The target is a DUF6894 domain-containing protein from the Rhizobium/Agrobacterium group.

Target sequence: MTRYFFQIRRGGVTITDEEGDEFDSIDEAHANAIRAVRELLAARIKNGAMILDEHMEIRDETGALVVAVSFHDVIKRHLGR

Starting antibody Fv, with VH and VL each numbered sequentially: VH: DVQLQESGPSLVKPSQTLSLTCSVTGDGPSKAVPSWIRKFPGNRLEYMGYVLSLGWADYNPSLKSRISITRDTSKNQYYLDLNSVTTEDTATYYCANVLGDYWGQGTLVTVSA VL: DIVLTQSPATLSVTPGNSVSLSCRASQSVGNVLHWYQQKSHESPRLLIKAASIRLSGIPSRFSGSGSGTDFTLSINSVETEDFGMYFCQQRDYLPWTFGGGTKLEIK

The two are predicted to dock like this:
Amino acid sequence: MTRYFFQIRRGGVTITDEEGDEFDSIDEAHANAIRAVRELLAARIKNGAMILDEHMEIRDETGALVVAVSFHDVIKRHLGR
Amino acid sequence: DVQLQESGPSLVKPSQTLSLTCSVTGDGPSKAVPSWIRKFPGNRLEYMGYVLSLGWADYNPSLKSRISITRDTSKNQYYLDLNSVTTEDTATYYCANVLGDYWGQGTLVTVSA
Amino acid sequence: DIVLTQSPATLSVTPGNSVSLSCRASQSVGNVLHWYQQKSHESPRLLIKAASIRLSGIPSRFSGSGSGTDFTLSINSVETEDFGMYFCQQRDYLPWTFGGGTKLEIK
């Protein structure tokens, strides 16, 4: 179990995750981030808001940026081609 | 305890693809996520990239047009392909856990005609 | 990319004396800076994470300090086993970048 933190970068603004959550692997933490981004995107669409290209950053306990999930990249995976 | 080991050819000709394998063994190998790092002559280290199981990858932008990292989770193996190599790609190639705590022994790859 | 400049490039020291190695970042990386040691014919070994947190098993003569752009690795009473290369790495931004290294050698 390793604690990972999920923060959102929107332009120059960062919304931090002070609690974090524990996962067996970064793969599981990444899957959690993808689900969270999907929920945020669904809420944006439901409320008629623009979907801006924000990133959900996964950081470890040292603060190291391990992966950044682009909201636009998540949407692109749901577009048929 | 996790062990990482690089394998592949030690000599590659210019314009070819350099292909290496990182094998993860030991206790709980599925918890390690190897990244690739190379060390050039003259001691310069360069982060190359890593891949996650959901088809996501992070690549150093300096390599993004030439690099592909893939994985076979059933074998706990991670594969580096670097296309169109030149002599400037001569380096010692390491795989290391993303967190930096475990490193393979490294493999020297020489790109020469 | 964030550039890390390590100085000096080479540091000659007599065992028993203390040294400090410098790492300067081109922009703030908070405290998300790691230090590695690499001895001849070995792989890098992580010594210090997050600027000042020593990993388990690393001797207490190693310590790290700094934040923002200026960081220091200190080795009190250098031992013969400490000679080799030392690299800093920032992990606050992707791509992660390393410094050019400092060679610690016997005087």

All structures and binding effects described here are model predictions, and experiments might show something different.

Round 1 makes the change VL W96E in CDR-L3, and predicted binding is weaker than for the starting design. VL Trp96 lies against target Leu65 and Val66 and hydrogen-bonds to the Leu65 backbone, whereas glutamate makes no lasting contact. A short, charged side chain is probably a poor match for this nonpolar patch.

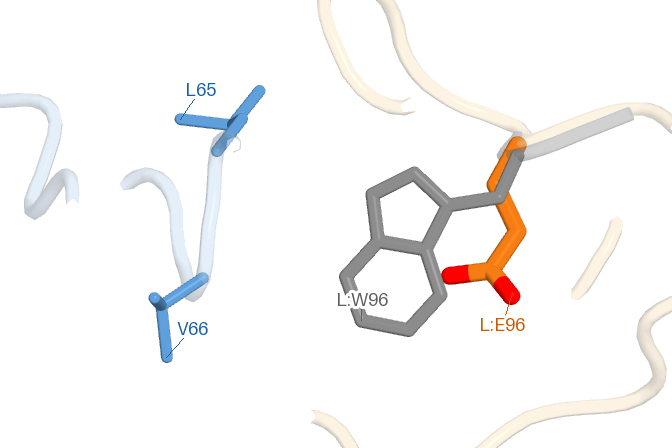
VL W96E beside target Leu65 and Val66, with the old side chain gray, the new one orange and target residues blue. Throughout, dashed lines are the polar contacts of just the one model drawn; the description keeps to bonds found in a majority of the models.

Round 2 combines VH V33F, VH Y50A and VL K49R, and the modelled interaction gets much weaker. In the incumbent, VH Val33 touches target Ile26, VH Tyr50 rests on target Val66 and hydrogen-bonds to its backbone, and VL Lys49 meets target Thr62. The variant cannot be placed reliably on the target, so its contacts are unknown, and no single change can be blamed.

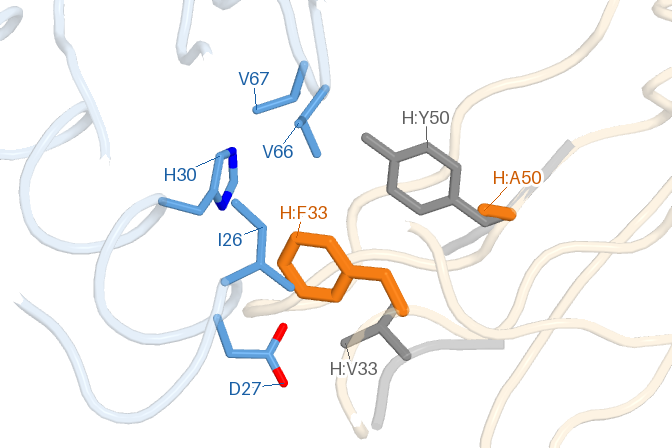
VH V33F and Y50A, overlaid on the incumbent's pose, near target Ile26, Asp27, His30, Val66 and Val67.

In round 3, VL R91Y makes predicted binding much weaker. VL Arg91, in CDR-L3, sits against target Ala64 and shares a main-chain hydrogen bond with target Leu65. The tyrosine variant has no dependable modelled pose. A rigid ring may disturb this close backbone pairing, though no new contacts are available to confirm that.

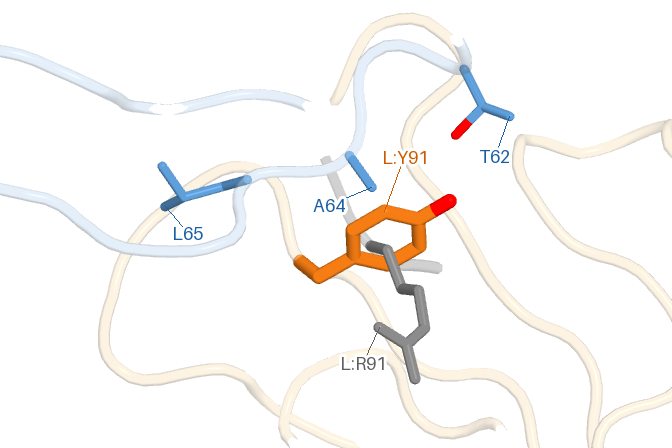
VL R91Y with target Thr62, Ala64 and Leu65.

Round 4 introduces VH S53E in CDR-H2, giving stronger predicted binding and a new incumbent. Glutamate keeps serine's backbone hydrogen bond to target Asp27 and also presses against that residue. This brings two negative charges close together, which is normally unfavorable, so the added packing may outweigh the repulsion.

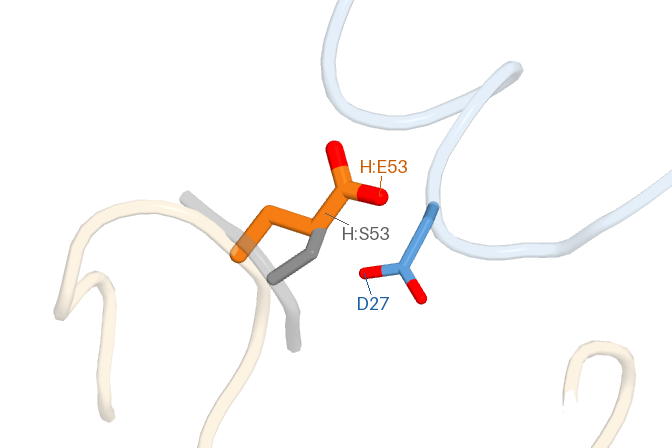
VH S53E next to target Asp27.

Round 5 brings together VH L54G, VH L99N and VL W96F; the modelled interaction gets stronger, and all three are carried forward. VH Gly54 retains the backbone hydrogen bond to target Arg77. In CDR-H3, VH Asn99 gives up leucine's contacts with target Ile26 and Val66, while VL Phe96 stays against target Leu65 but no longer reaches Val66. These losses do not explain the gain, which cannot be assigned to any one change.

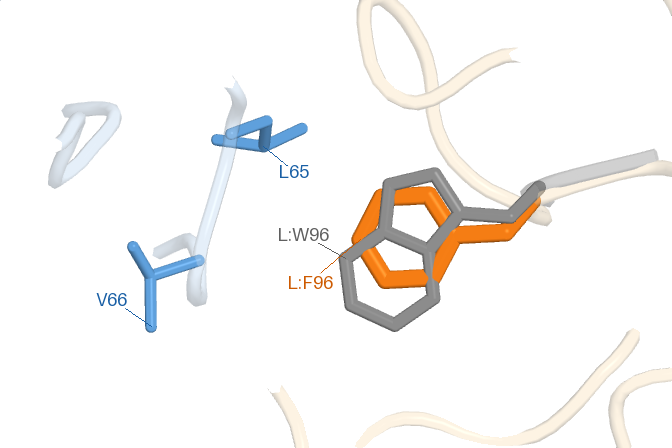
VL W96F with target Leu65 and Val66.

With VH S30G in round 6, predicted binding is essentially unchanged, and the incumbent stays. Serine and glycine both only graze target Ser25, suggesting that this CDR-H1 side chain contributes little.

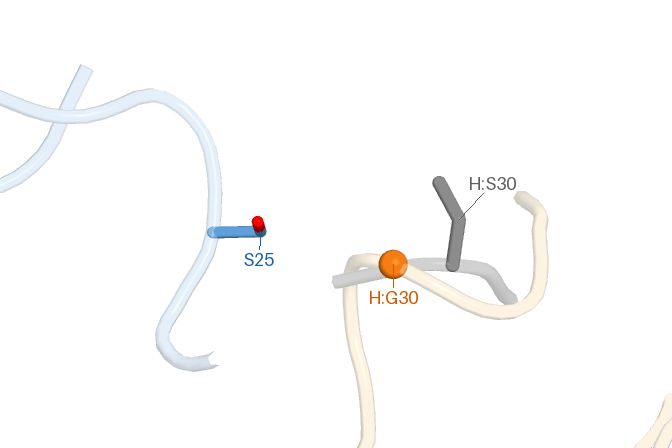
VH S30G near target Ser25.

Round 7 joins VH S30G to VH A32N and VL V32L, and the modelled interaction stays about level. VH Gly30 now makes main-chain hydrogen bonds with target Ile26 and Asp27, while VH position 32 still has no stable contact. VL Leu32 covers target Gly63 and Ala64 as valine does, and VL Asp92 gains a salt bridge to target Arg9. The extra polar contacts bring no clear benefit, and the changes are not kept.

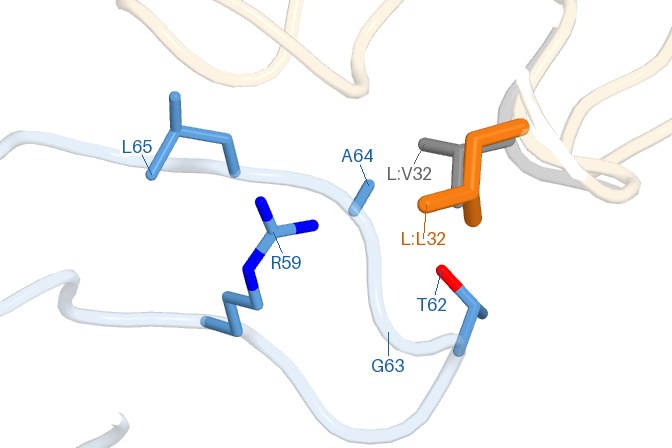
VL V32L among target Arg59, Thr62, Gly63, Ala64 and Leu65.

Round 8 tests VL D92E, which leaves predicted binding much the same. The longer CDR-L3 side chain preserves the salt bridge and backbone hydrogen bond to target Arg59 and adds a salt bridge to target Arg9. The cost of desolvating and ordering the charged groups may cancel that addition. Aspartate stays.

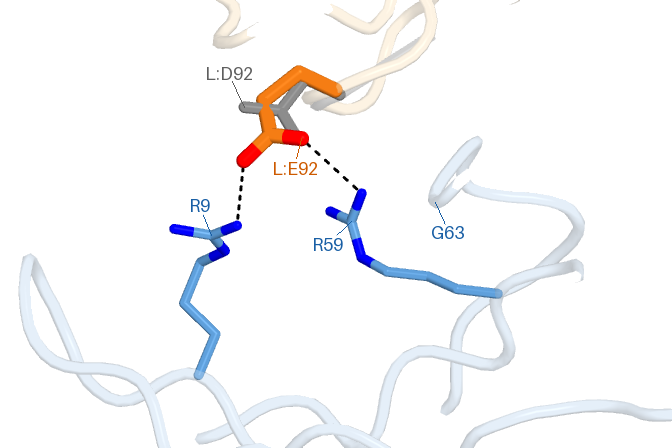
VL D92E with target Arg9, Arg59 and Gly63.

In round 9, VH G54S weakens the modelled interaction. The backbone hydrogen bond to target Arg77 disappears, and serine only brushes target Asp27 and His30. Since both leucine and glycine support that bond, the mere presence of a side chain is unlikely to be the cause; serine may favor a different local loop shape.

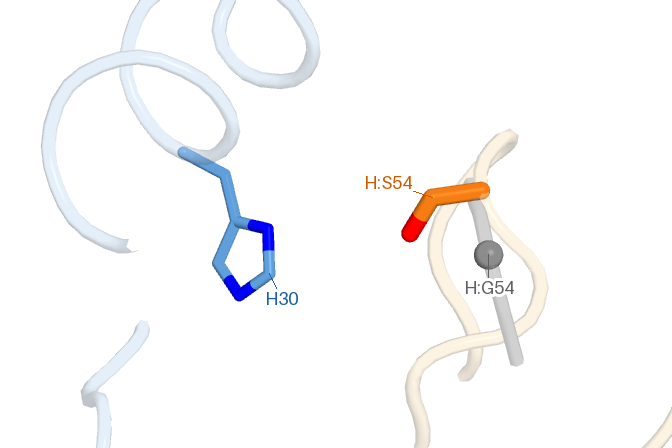
VH G54S near target His30.

Round 10 combines VH A32N, VH D101G and VL V32L, and predicted binding is weaker. VH Asn32 makes marginal contact with target Ile26, VL Leu32 stays on target Gly63 and Ala64, and VL Asp92 again pairs with target Arg9. VH position 101, in CDR-H3, has no persistent target contact before or after. The contacts do not account for the decline. Comparison with round 7 hints at an indirect effect of VH D101G, but does not isolate it.

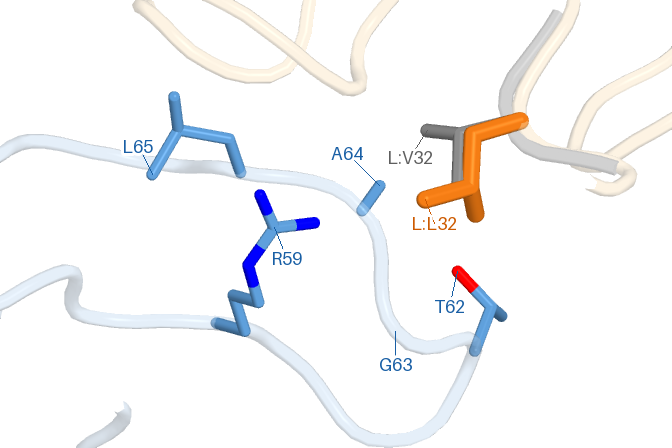
VL V32L beside target Gly63 and Ala64, with Arg59, Thr62 and Leu65 also drawn.

Round 11 makes the change VH D58Y, and the modelled interaction gets stronger, so the variant becomes the incumbent. Neither residue at this CDR-H2 position touches the target consistently, leaving the gain unexplained by contacts. Tyrosine might support neighboring binder residues, or removing a negative charge might help against this acidic target.

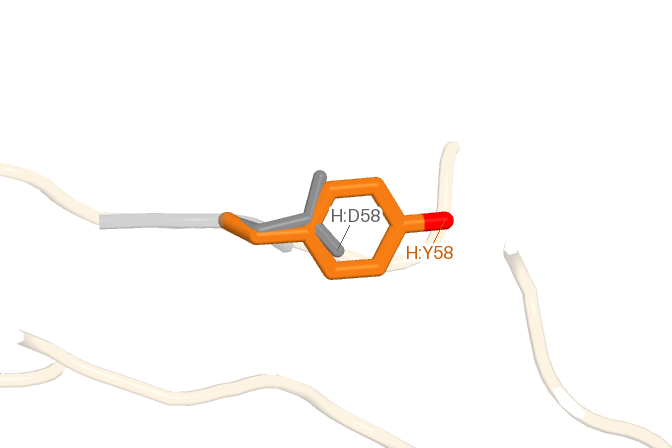
VH D58Y, with no target residue close enough to be drawn.

Round 12 applies VH G54S, VH V98Y and VL D92W, and predicted binding is much weaker. VH Ser54 again loses the bond to target Arg77. VH Tyr98 contacts target Ile26 and Val66, where valine contacts Val66 and Val67. VL Trp92 lies against target Arg59 and Gly63 and keeps the backbone hydrogen bond, but cannot form the salt bridge. Elsewhere, VH Arg71 loses its salt bridge to target Asp27, and VL Ile53 leaves target Thr62. VH G54S is unfavorable alone, but the shares of the other two changes are unresolved.

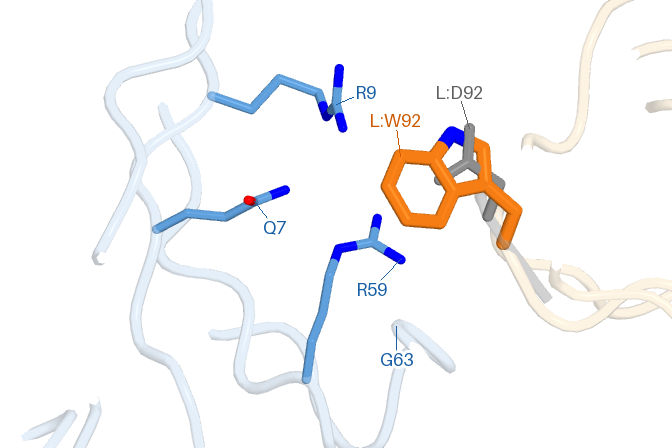
VL D92W with target Gln7, Arg9, Arg59 and Gly63.

In round 13, VL V32I makes no appreciable difference to predicted binding and is not retained. Isoleucine rests on target Gly63 and Ala64 just as valine does, so valine seems large enough for this CDR-L1 contact.

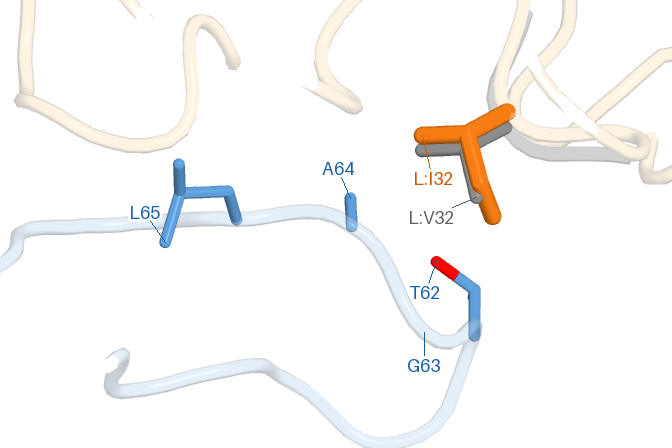
VL V32I facing target Thr62, Gly63, Ala64 and Leu65.

Round 14 introduces VH L52Y, and the modelled interaction gets much weaker. Tyrosine keeps leucine's contacts with target His30 and Val67 and adds Ile26. However, VH Tyr50 loses its hydrogen bond to the target Ala68 backbone, VH Glu53 no longer presses on target Asp27, and VL Tyr93 parts from target Arg9. The larger ring in CDR-H2 probably shifts the binder enough to disturb contacts on both chains.

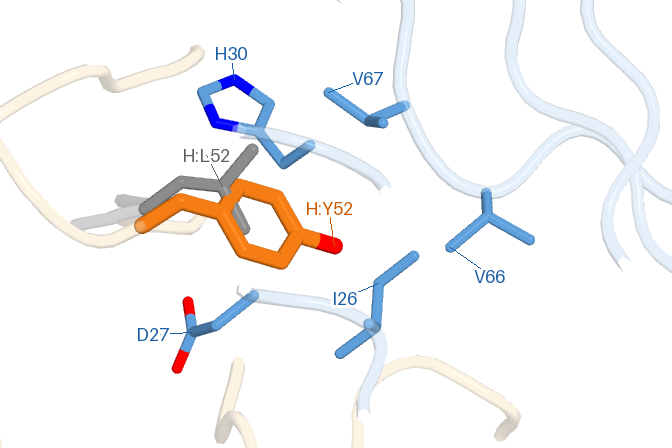
VH L52Y among target Ile26, Asp27, His30, Val66 and Val67.

With VH K31R in round 15, the modelled interaction holds roughly steady, and lysine is kept. Lysine skims target Asp24 and Ser25, and arginine skims only Asp24. Neither seems to engage the nearby acid closely enough to matter.

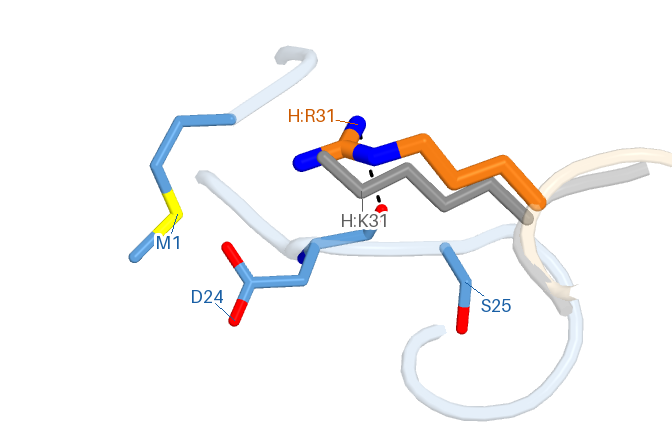
VH K31R near target Met1, Asp24 and Ser25.

Round 16 tests the framework change VL K49D, for which predicted binding is weaker. Lysine lies along target Thr62, which aspartate scarcely reaches. VL Ile53 also loses its contact with that threonine, although VL Arg91 gains one with target Ala64. The shorter side chain probably covers this loop less well, and its negative charge may be unwelcome near target Asp60 and Glu61.

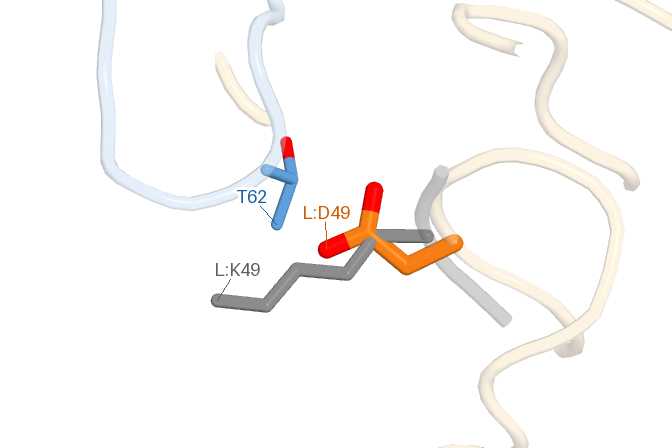
VL K49D beside target Thr62.

In round 17, VH S30A leaves predicted binding about where it is, and the incumbent stands. Alanine drops serine's faint contact with target Ser25, which agrees with round 6 in suggesting that the hydroxyl is dispensable.

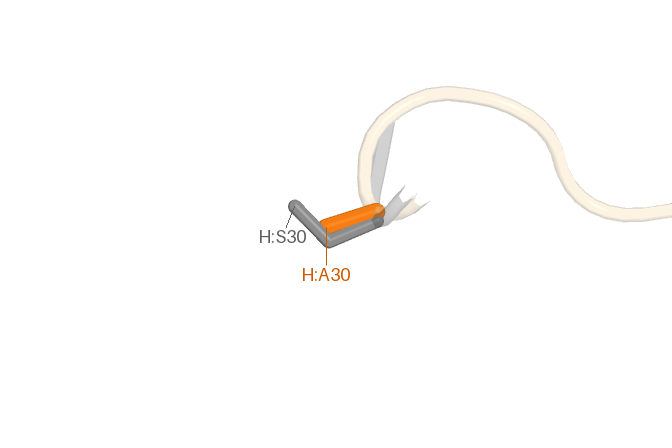
VH S30A, with no target residue within drawing distance.

Round 18 combines VH K31L, VH E53P and VL L94Y, and the modelled interaction gets much weaker. VH Leu31 loses the light contacts with target Asp24 and Ser25. VH Pro53 still touches target Asp27 but lacks the backbone hydrogen bond, as expected of a residue with no amide hydrogen. VL Tyr94 stays on target Leu65, while VL Ile53 separates from target Thr62. The missing hydrogen bond is a plausible contributor, but none of these changes is tested alone.

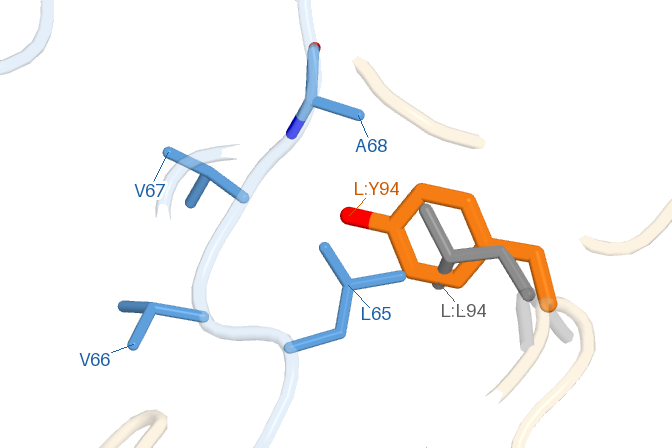
VL L94Y with target Leu65, Val66, Val67 and Ala68.

The best design is the incumbent from round 11, which carries VH S53E, L54G, D58Y and L99N together with VL W96F. Its predicted binding is much stronger than that of the starting design, and its interface is modelled with confidence.

Its sequence is: VH: DVQLQESGPSLVKPSQTLSLTCSVTGDGPSKAVPSWIRKFPGNRLEYMGYVLEGGWAYYNPSLKSRISITRDTSKNQYYLDLNSVTTEDTATYYCANVNGDYWGQGTLVTVSA VL: DIVLTQSPATLSVTPGNSVSLSCRASQSVGNVLHWYQQKSHESPRLLIKAASIRLSGIPSRFSGSGSGTDFTLSINSVETEDFGMYFCQQRDYLPFTFGGGTKLEIK

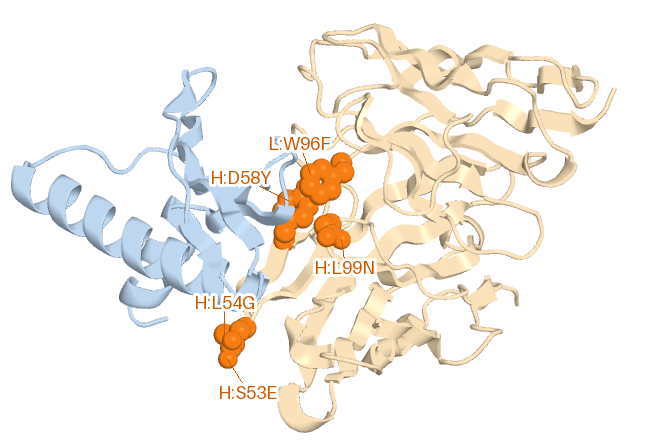
The whole final complex, with the target pale blue, the binder pale orange and side chains that differ from the start shown as orange spheres.

The predictions favor a binder that holds the target's helices mainly through CDR-H2. VH Trp56 spreads a large aromatic surface over target His30, Ile34, Asp73, Val74 and Arg77, and VH position 52 is better served by leucine than by tyrosine. VH Glu53 and Gly54 supply backbone hydrogen bonds to target Asp27 and Arg77, respectively, while VH Arg71 offers that aspartate a positive charge and VH Val33 covers target Ile26. VH Tyr50 and Val98 meet the target strand from Val66 to Ala68. Tyrosine is preferred to aspartate at VH position 58, despite making no steady contact.

On the VL side, the predictions favor close coverage of the target loop from Thr62 to Leu65. That means a long side chain such as lysine at VL position 49, an aliphatic one at 32, arginine at 91 with its backbone pairing, and nonpolar residues at 94 and 96. Either acidic residue at VL position 92 can pair with target Arg59. The changes to avoid are acids at VL 49 or 96, tyrosine at VH 52 or VL 91, serine at VH 54 and, less certainly, proline at VH 53. Conservative changes at VH 30 and 31, or an extra salt bridge to target Arg9, offer no clear predicted gain.